# Pairing a minibinder with an ANTAR protein's exposed strand

An exposed β-strand flanked by greasy and charged side chains poses a mixed chemical problem: a partner has to match backbone hydrogen bonds, cover hydrophobic surface and accommodate the charges nearby. That is the site here, on an ANTAR domain-containing protein from *Shewanella*.

Target sequence: MRIISFTESSDQCYVSQLNHAGHQLLPISNLLECERIHFEAQSDLLLLNLKKITESHLAFIARLMDFSPVSLIVCSEQISENQLTRLLQCGRITYTPQTLSASRINAVIELALLRFKVANNTLSKIEHLEQKLVTEQIIYQAKSKLQSVGLNEQQAHQQLQQYAMQHGTSLVAVAKELCK

Starting minibinder: MKLSSEEKEEIAEKLVKRVAKGMFGDDEIIDVEYVYEDDLGGDLFTFTIYSPNSSFDIDIFVDDDDVIIFSSDIIL

Computed backbone of the complex, before any changes:
Amino acid sequence: MRIISFTESSDQCYVSQLNHAGHQLLPISNLLECERIHFEAQSDLLLLNLKKITESHLAFIARLMDFSPVSLIVCSEQISENQLTRLLQCGRITYTPQTLSASRINAVIELALLRFKVANNTLSKIEHLEQKLVTEQIIYQAKSKLQSVGLNEQQAHQQLQQYAMQHGTSLVAVAKELCK
Amino acid sequence: MKLSSEEKEEIAEKLVKRVAKGMFGDDEIIDVEYVYEDDLGGDLFTFTIYSPNSSFDIDIFVDDDDVIIFSSDIIL
Repeated sequence: MRIISFTESSDQCYVSQLNHAGHQLLPISNLLECERIHFEAQSDLLLLNLKKITESHLAFIARLMDFSPVSLIVCSEQISENQLTRLLQCGRITYTPQTLSASRINAVIELALLRFKVANNTLSKIEHLEQKLVTEQIIYQAKSKLQSVGLNEQQAHQQLQQYAMQHGTSLVAVAKELCK
Repeated sequence: MKLSSEEKEEIAEKLVKRVAKGMFGDDEIIDVEYVYEDDLGGDLFTFTIYSPNSSFDIDIFVDDDDVIIFSSDIIL
């Protein structure tokens, strides 16, 4: 994994531990550098080691997770309850109140990557199921129209299948055309 | 420093109550449901915070050295 790291305190060095796990550290000195980075959600993780969370940090994180979501670990000892709530509401955020020790960094990276992947897969599955439900409703409506003119359910289905084959298209595309 | 499972649970419960209050305020919280999950080699605590019109899921992992919070909701 490419680990993009912004640290306000230089007390910790992770290079040896990250390299041992097959990660590459990319340190940055300014969060504005992140706007020039093309994040790859499958290969990148952003690590923010902040002394105190500011409104500027929250605004940056919100923009990042809205437009270029990536695995994100935020470490900060100073955060208000309002700021913590706003941070967590961005979704898919890993937060810890303490700087991670060199012995823990790889375990926490693995946790953050796993939870980010699961959340994205769940979103994708929800979107797929919603599309499937809409498709089934459209096909049902098309069959109901065919049954209203004398076909039974099996005949209505077969007629939709025949029309789809004749036009080289999907069953749902035929059903949509019929329900216009 | 070693923490008992009960001490870890207390840390997680205090933290989720702070998040719930900050997110919805005292007047809109209906319930905080604890859903235990022990599948990552540590004490993982999963909570759902309920309000009249929404819910918010939060995972808290606690071990002896670290407290880690993951929000699983994607709604902004």

The binder pairs its fourth strand with the target's strand at R92 to T96 and lays its first helix against the target helix carrying L84 and L88. The binder has 76 residues, and every target residue mentioned has a higher number than that.

The structures and binding changes all come from computation, not from the lab. Each mutant is built on and compared with the best design so far, called the reference.

## 1. What does F70D do?

F70D is predicted to weaken binding greatly. The binder's F70 rests against target R92, I93, T94 and R115, whereas the mutant cannot be placed reliably. Aspartate might seem a good match for arginines, but the ring's broad nonpolar surface probably matters more.

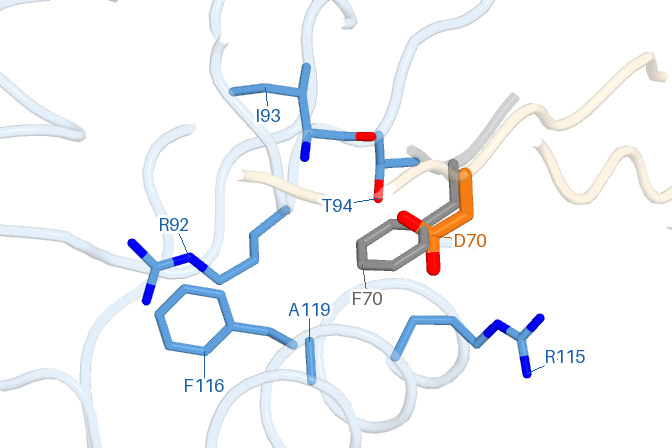
F70D overlaid on the earlier pose, with the old side chain gray, the new one orange and target residues, including R92, T94 and R115, blue. These views use one predicted model apiece and draw its polar contacts as dashes; the discussion ignores those that don't recur across predictions.

## 2. How does D66P fare?

D66P leaves predicted binding about the same and is not kept. The salt bridge to target R104 goes, and proline only grazes Q98. The pose shifts, losing binder R18's salt bridge to E81 but bringing binder L44 onto L111, among other exchanges that may cancel out.

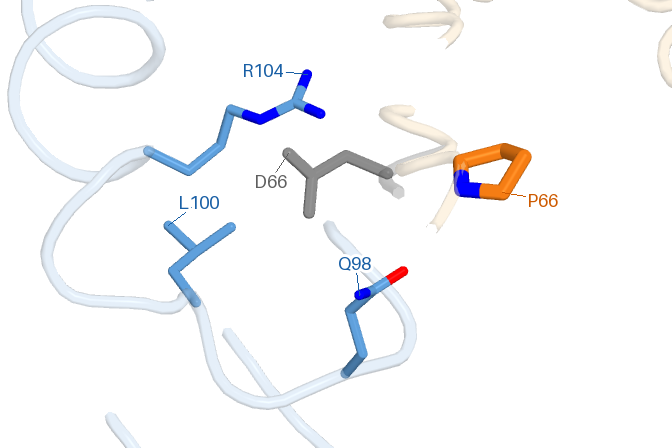
D66P beside target Q98, L100 and R104.

## 3. What happens with F70E?

Binding is predicted to weaken with F70E. Glutamate reaches farther than aspartate, yet no dependable pose emerges. It likely shares the same problem, putting a carboxylate where a ring covered the target strand.

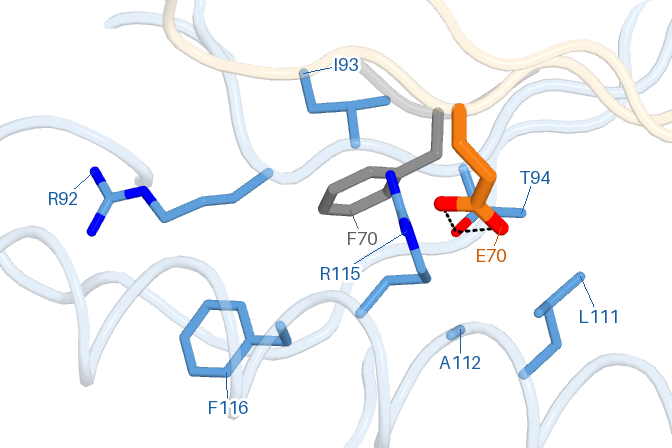
F70E with target R92, I93, T94 and R115.

## 4. What do R18E and F70N do together?

R18E with F70N is predicted to weaken binding, and the pose is uncertain. The first change reverses the charge that paired with target E81, and the second swaps the packed ring for a small amide. Either could be responsible.

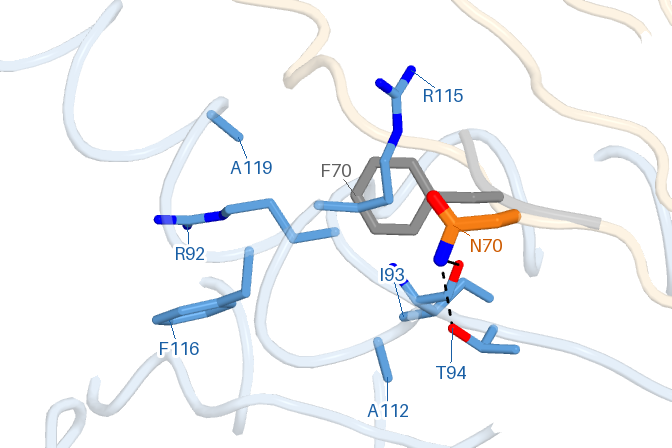
F70N near target R92, T94 and R115.

## 5. What is the effect of I74V?

I74V makes no appreciable difference to predicted binding, so the reference stands. In this binder loop, valine still meets target L123 but lets go of R92, while binder F61 picks up L111. A slightly smaller hydrophobic residue seems sufficient.

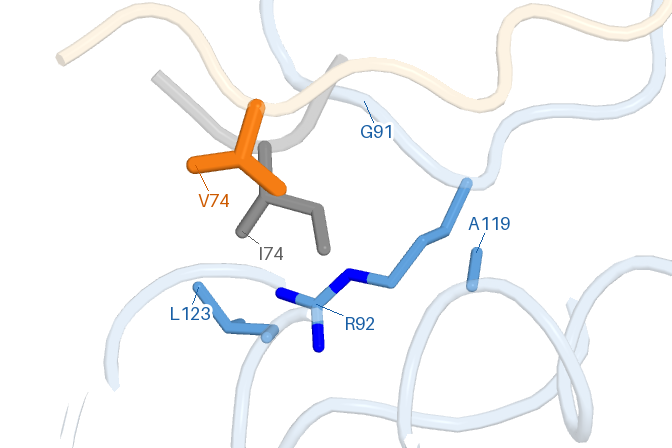
I74V among target G91, R92, A119 and L123.

## 6. How does I69R compare?

Predicted binding is roughly unchanged by I69R, which is not carried forward. Isoleucine lies against target L88 and Y95 and pairs with the Y95 backbone, while arginine merely brushes E77 and Q78 in a different pose. The tie therefore does not show that arginine fits the original hydrophobic spot.

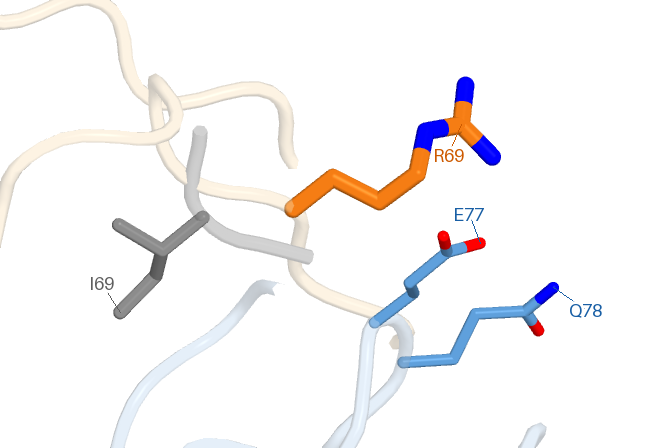
I69R near target E77 and Q78, with the old binder overlaid on the new pose.

## 7. What follows from V67N?

V67N is predicted to weaken binding sharply. The binder's valine touches target P97 and makes a backbone hydrogen bond with T96, but the mutant has no convincing pose. Asparagine is more polar and less inclined to form strands, which may unsettle this end of the pairing.

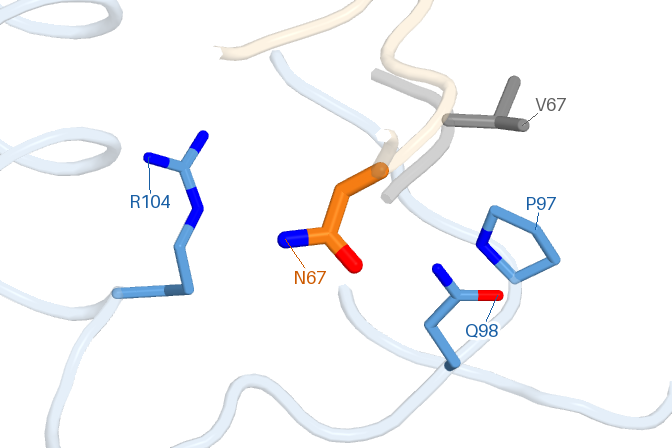
V67N overlaid on the earlier pose, beside target P97, Q98 and R104.

## 8. How does F70W fare?

With F70W, predicted binding stays about level, and the reference keeps phenylalanine. Tryptophan only skims target I93 and T94, and backbone pairing with R92 passes from binder S71 to S72. The strand apparently adjusts to another aromatic residue more readily than to the polar ones.

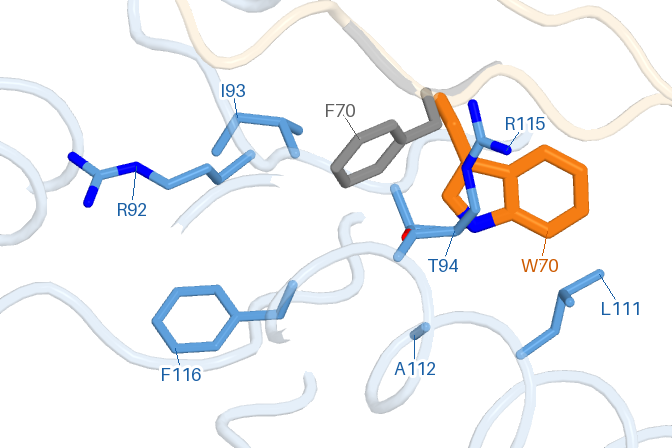
F70W with target R92, I93, T94 and R115.

## 9. What does I68Q do?

I68Q is predicted to weaken binding. Isoleucine reaches from the binder's fourth strand to V108 on a target helix, and glutamine leaves the pose unresolved. An amide is plausibly a poor partner for valine, whose side chain offers no hydrogen bonds.

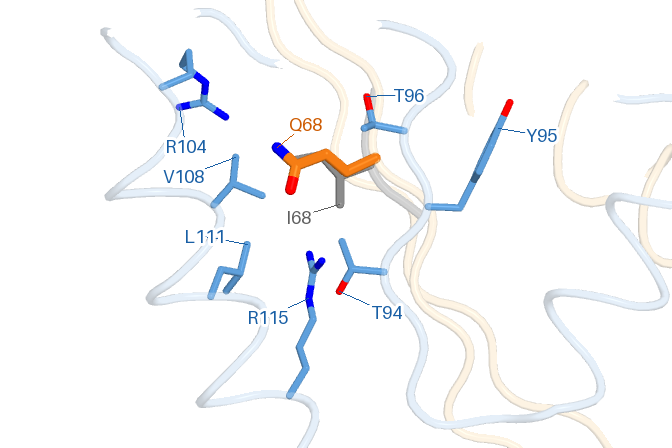
I68Q near target T96, V108 and L111.

## 10. What happens with G22R?

G22R is predicted to strengthen binding, and this mutant becomes the reference. Glycine in the binder's first helix hardly reaches target T85. Arginine lies along T85 and E81 and forms a salt bridge with the latter. That reach and complementary charge seem to outweigh the loss of binder V67's packing with P97 and I69's with Y95.

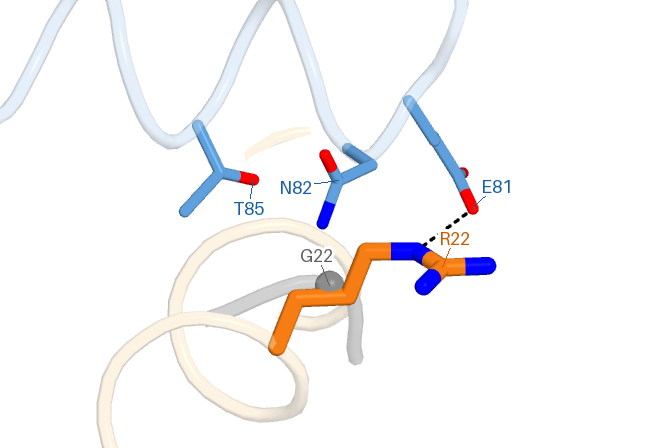
G22R beside target E81, N82 and T85.

## 11. What is the effect of S71L?

S71L is predicted to weaken binding severely. The binder's serine nestles against target L88, hydrogen-bonds to its backbone and pairs main chains with R92 and I93. The mutant cannot be positioned with confidence, perhaps because leucine lacks the hydroxyl and crowds this junction.

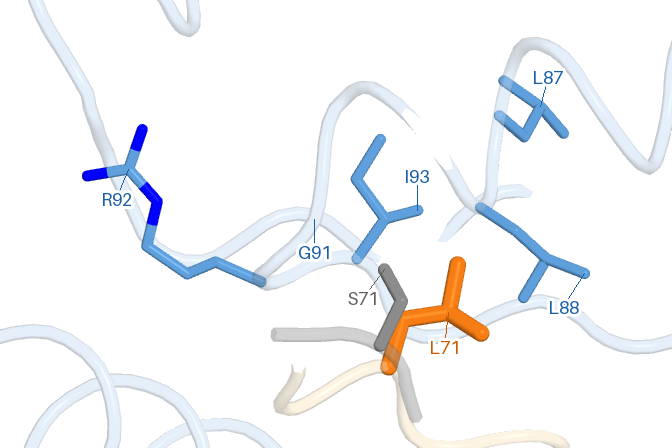
S71L among target L88, G91, R92 and I93.

## 12. How does V67L compare?

V67L is predicted to strengthen binding and joins G22R in the reference. Leucine gives up the backbone hydrogen bond with target T96 and leans on Q98. Elsewhere, binder V19 gains T85, L40 gains L111 and I74 gains L123.

In this new reference, binder F70 pairs with target Y95, as I69 originally did. The strand appears to have slipped by one residue, so the benefit may come from the rearrangement as much as from leucine itself.

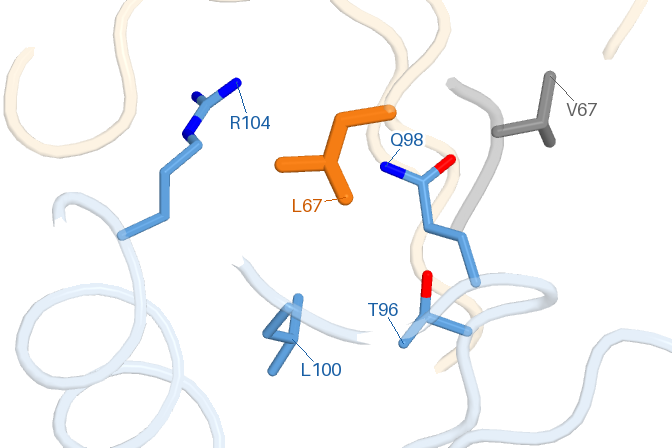
V67L near target T96, Q98 and R104, with the old binder overlaid on the new pose.

## 13. What follows from G42M?

Binding is predicted to weaken greatly with G42M. Neither residue, in the binder's second strand, makes lasting contact with the target. Binder R22 loses its packing against E81, while F61 gains L111 and S71 bonds to R115. These contacts do not explain so large a drop.

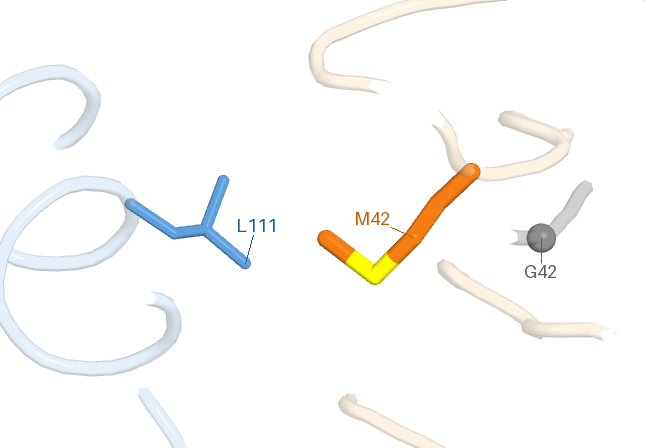
G42M shown with target L111.

## 14. What do D63T and F70G do together?

Together, D63T and F70G are predicted to weaken binding sharply. Threonine forfeits the salt bridge to target R104, and glycine loses the ring's packing against L84 and Y95, along with the backbone pairing to Y95. A new salt bridge from binder D73 to R92 evidently does not compensate. This mutant cannot separate the two changes.

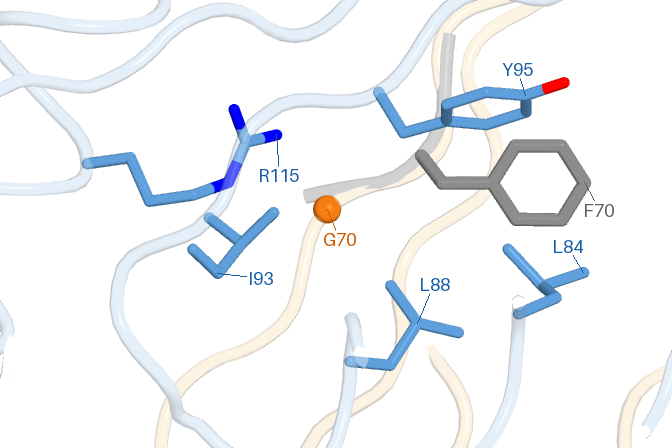
F70G in the double mutant, with target L84, L88 and Y95.

## 15. What does F70G do alone?

F70G by itself is predicted to weaken binding greatly, so a large loss does not require D63T. The hold on target L84 and Y95 again gives way to glancing contacts with residues such as L88 and I93. Glycine probably leaves hydrophobic surface uncovered and makes the strand too flexible.

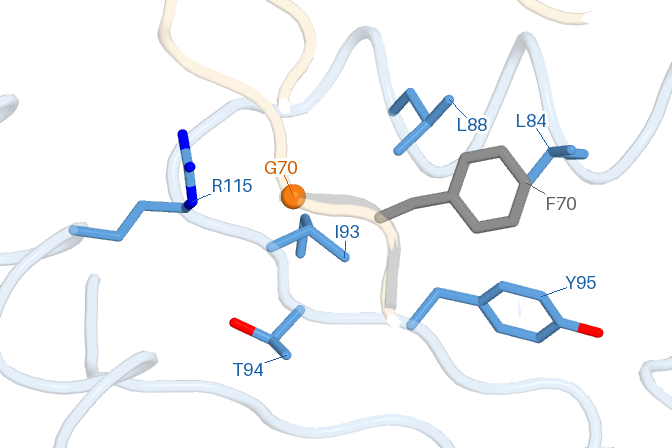
F70G near target L84, L88, I93 and Y95.

## 16. How does V19I fare?

V19I leaves predicted binding essentially as it was and is not adopted. This binder helix position keeps target T85 and trades L88 for L84. The extra carbon seems to relocate the packing without improving it.

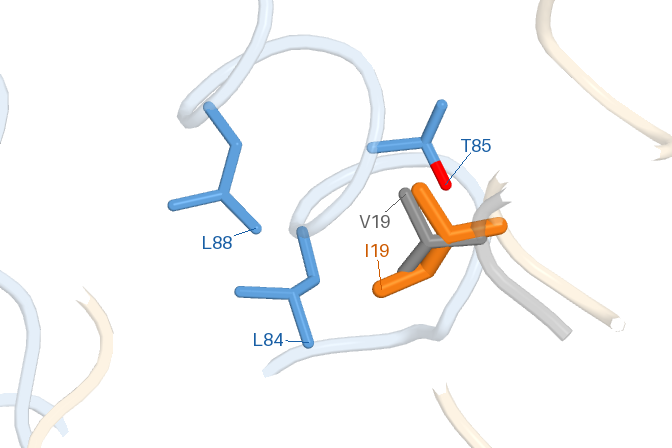
V19I beside target L84, T85 and L88.

## 17. What does F70N do alone?

F70N is predicted to weaken binding by a wide margin. Phenylalanine sits against target L84 and Y95, but asparagine yields no trustworthy pose, presumably being too small and polar for that patch. Because the reference has changed, this does not settle R18E's part in the earlier pair.

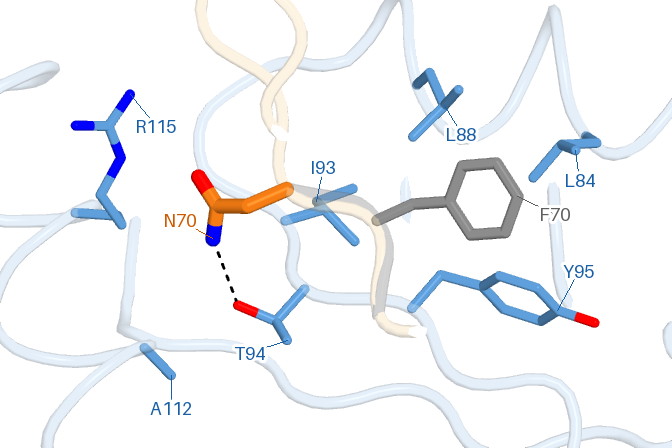
F70N with target L84, L88, I93 and Y95.

## 18. What do D66L and F70Y do together?

D66L with F70Y is predicted to strengthen binding, and both are kept. Leucine, like the aspartate before it, only brushes target Q98. Tyrosine retains the packing against L84 and Y95 and the backbone pairing, and adds L88. The contacts point toward tyrosine, but neither change is tested alone, so the credit stays with the pair.

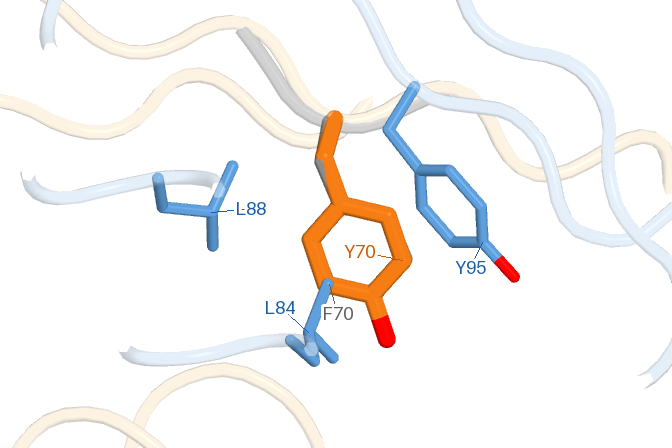
F70Y beside target L84, L88 and Y95.

## What this target wants from a binder

The best design carries G22R, D66L, V67L and F70Y. It is predicted to bind far more strongly than the start, with a confidently modelled interface.

Final sequence: MKLSSEEKEEIAEKLVKRVAKRMFGDDEIIDVEYVYEDDLGGDLFTFTIYSPNSSFDIDIFVDDDLLIIYSSDIIL

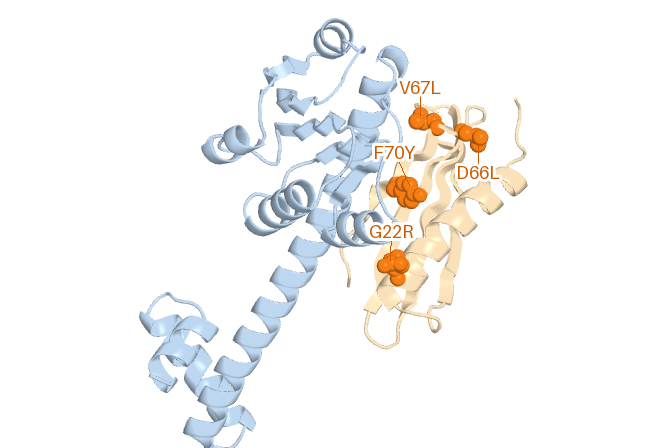
The final complex, with the target pale blue, the binder pale orange and side chains that differ from the start as orange spheres.

The predictions favor a binder strand paired along target R92 to T96, with an aromatic residue at position 70. In the final design, Y70 covers target L84, L88 and Y95, while its hydrophobic neighbors L67, I68 and I69 meet Q98, P97 and V108, respectively. A small hydroxyl side chain seems to suit the junction of target L88, R92 and I93, a role filled first by binder S71 and finally by S72. Since the strand can slip, contacts deserve a fresh look after each change.

On the binder's helix, the predictions favor a long, positive side chain at 22, near target E81, alongside hydrophobic V19 and M23 around T85. The final model also retains salt bridges from binder R18, D59 and D63 to target E81, R115 and R104, though their individual worth is untested.

The changes to avoid are acidic residues, asparagine or glycine at binder position 70, the amides tried at 67 and 68, leucine in place of the junction serine and, for reasons the contacts leave unclear, methionine at 42.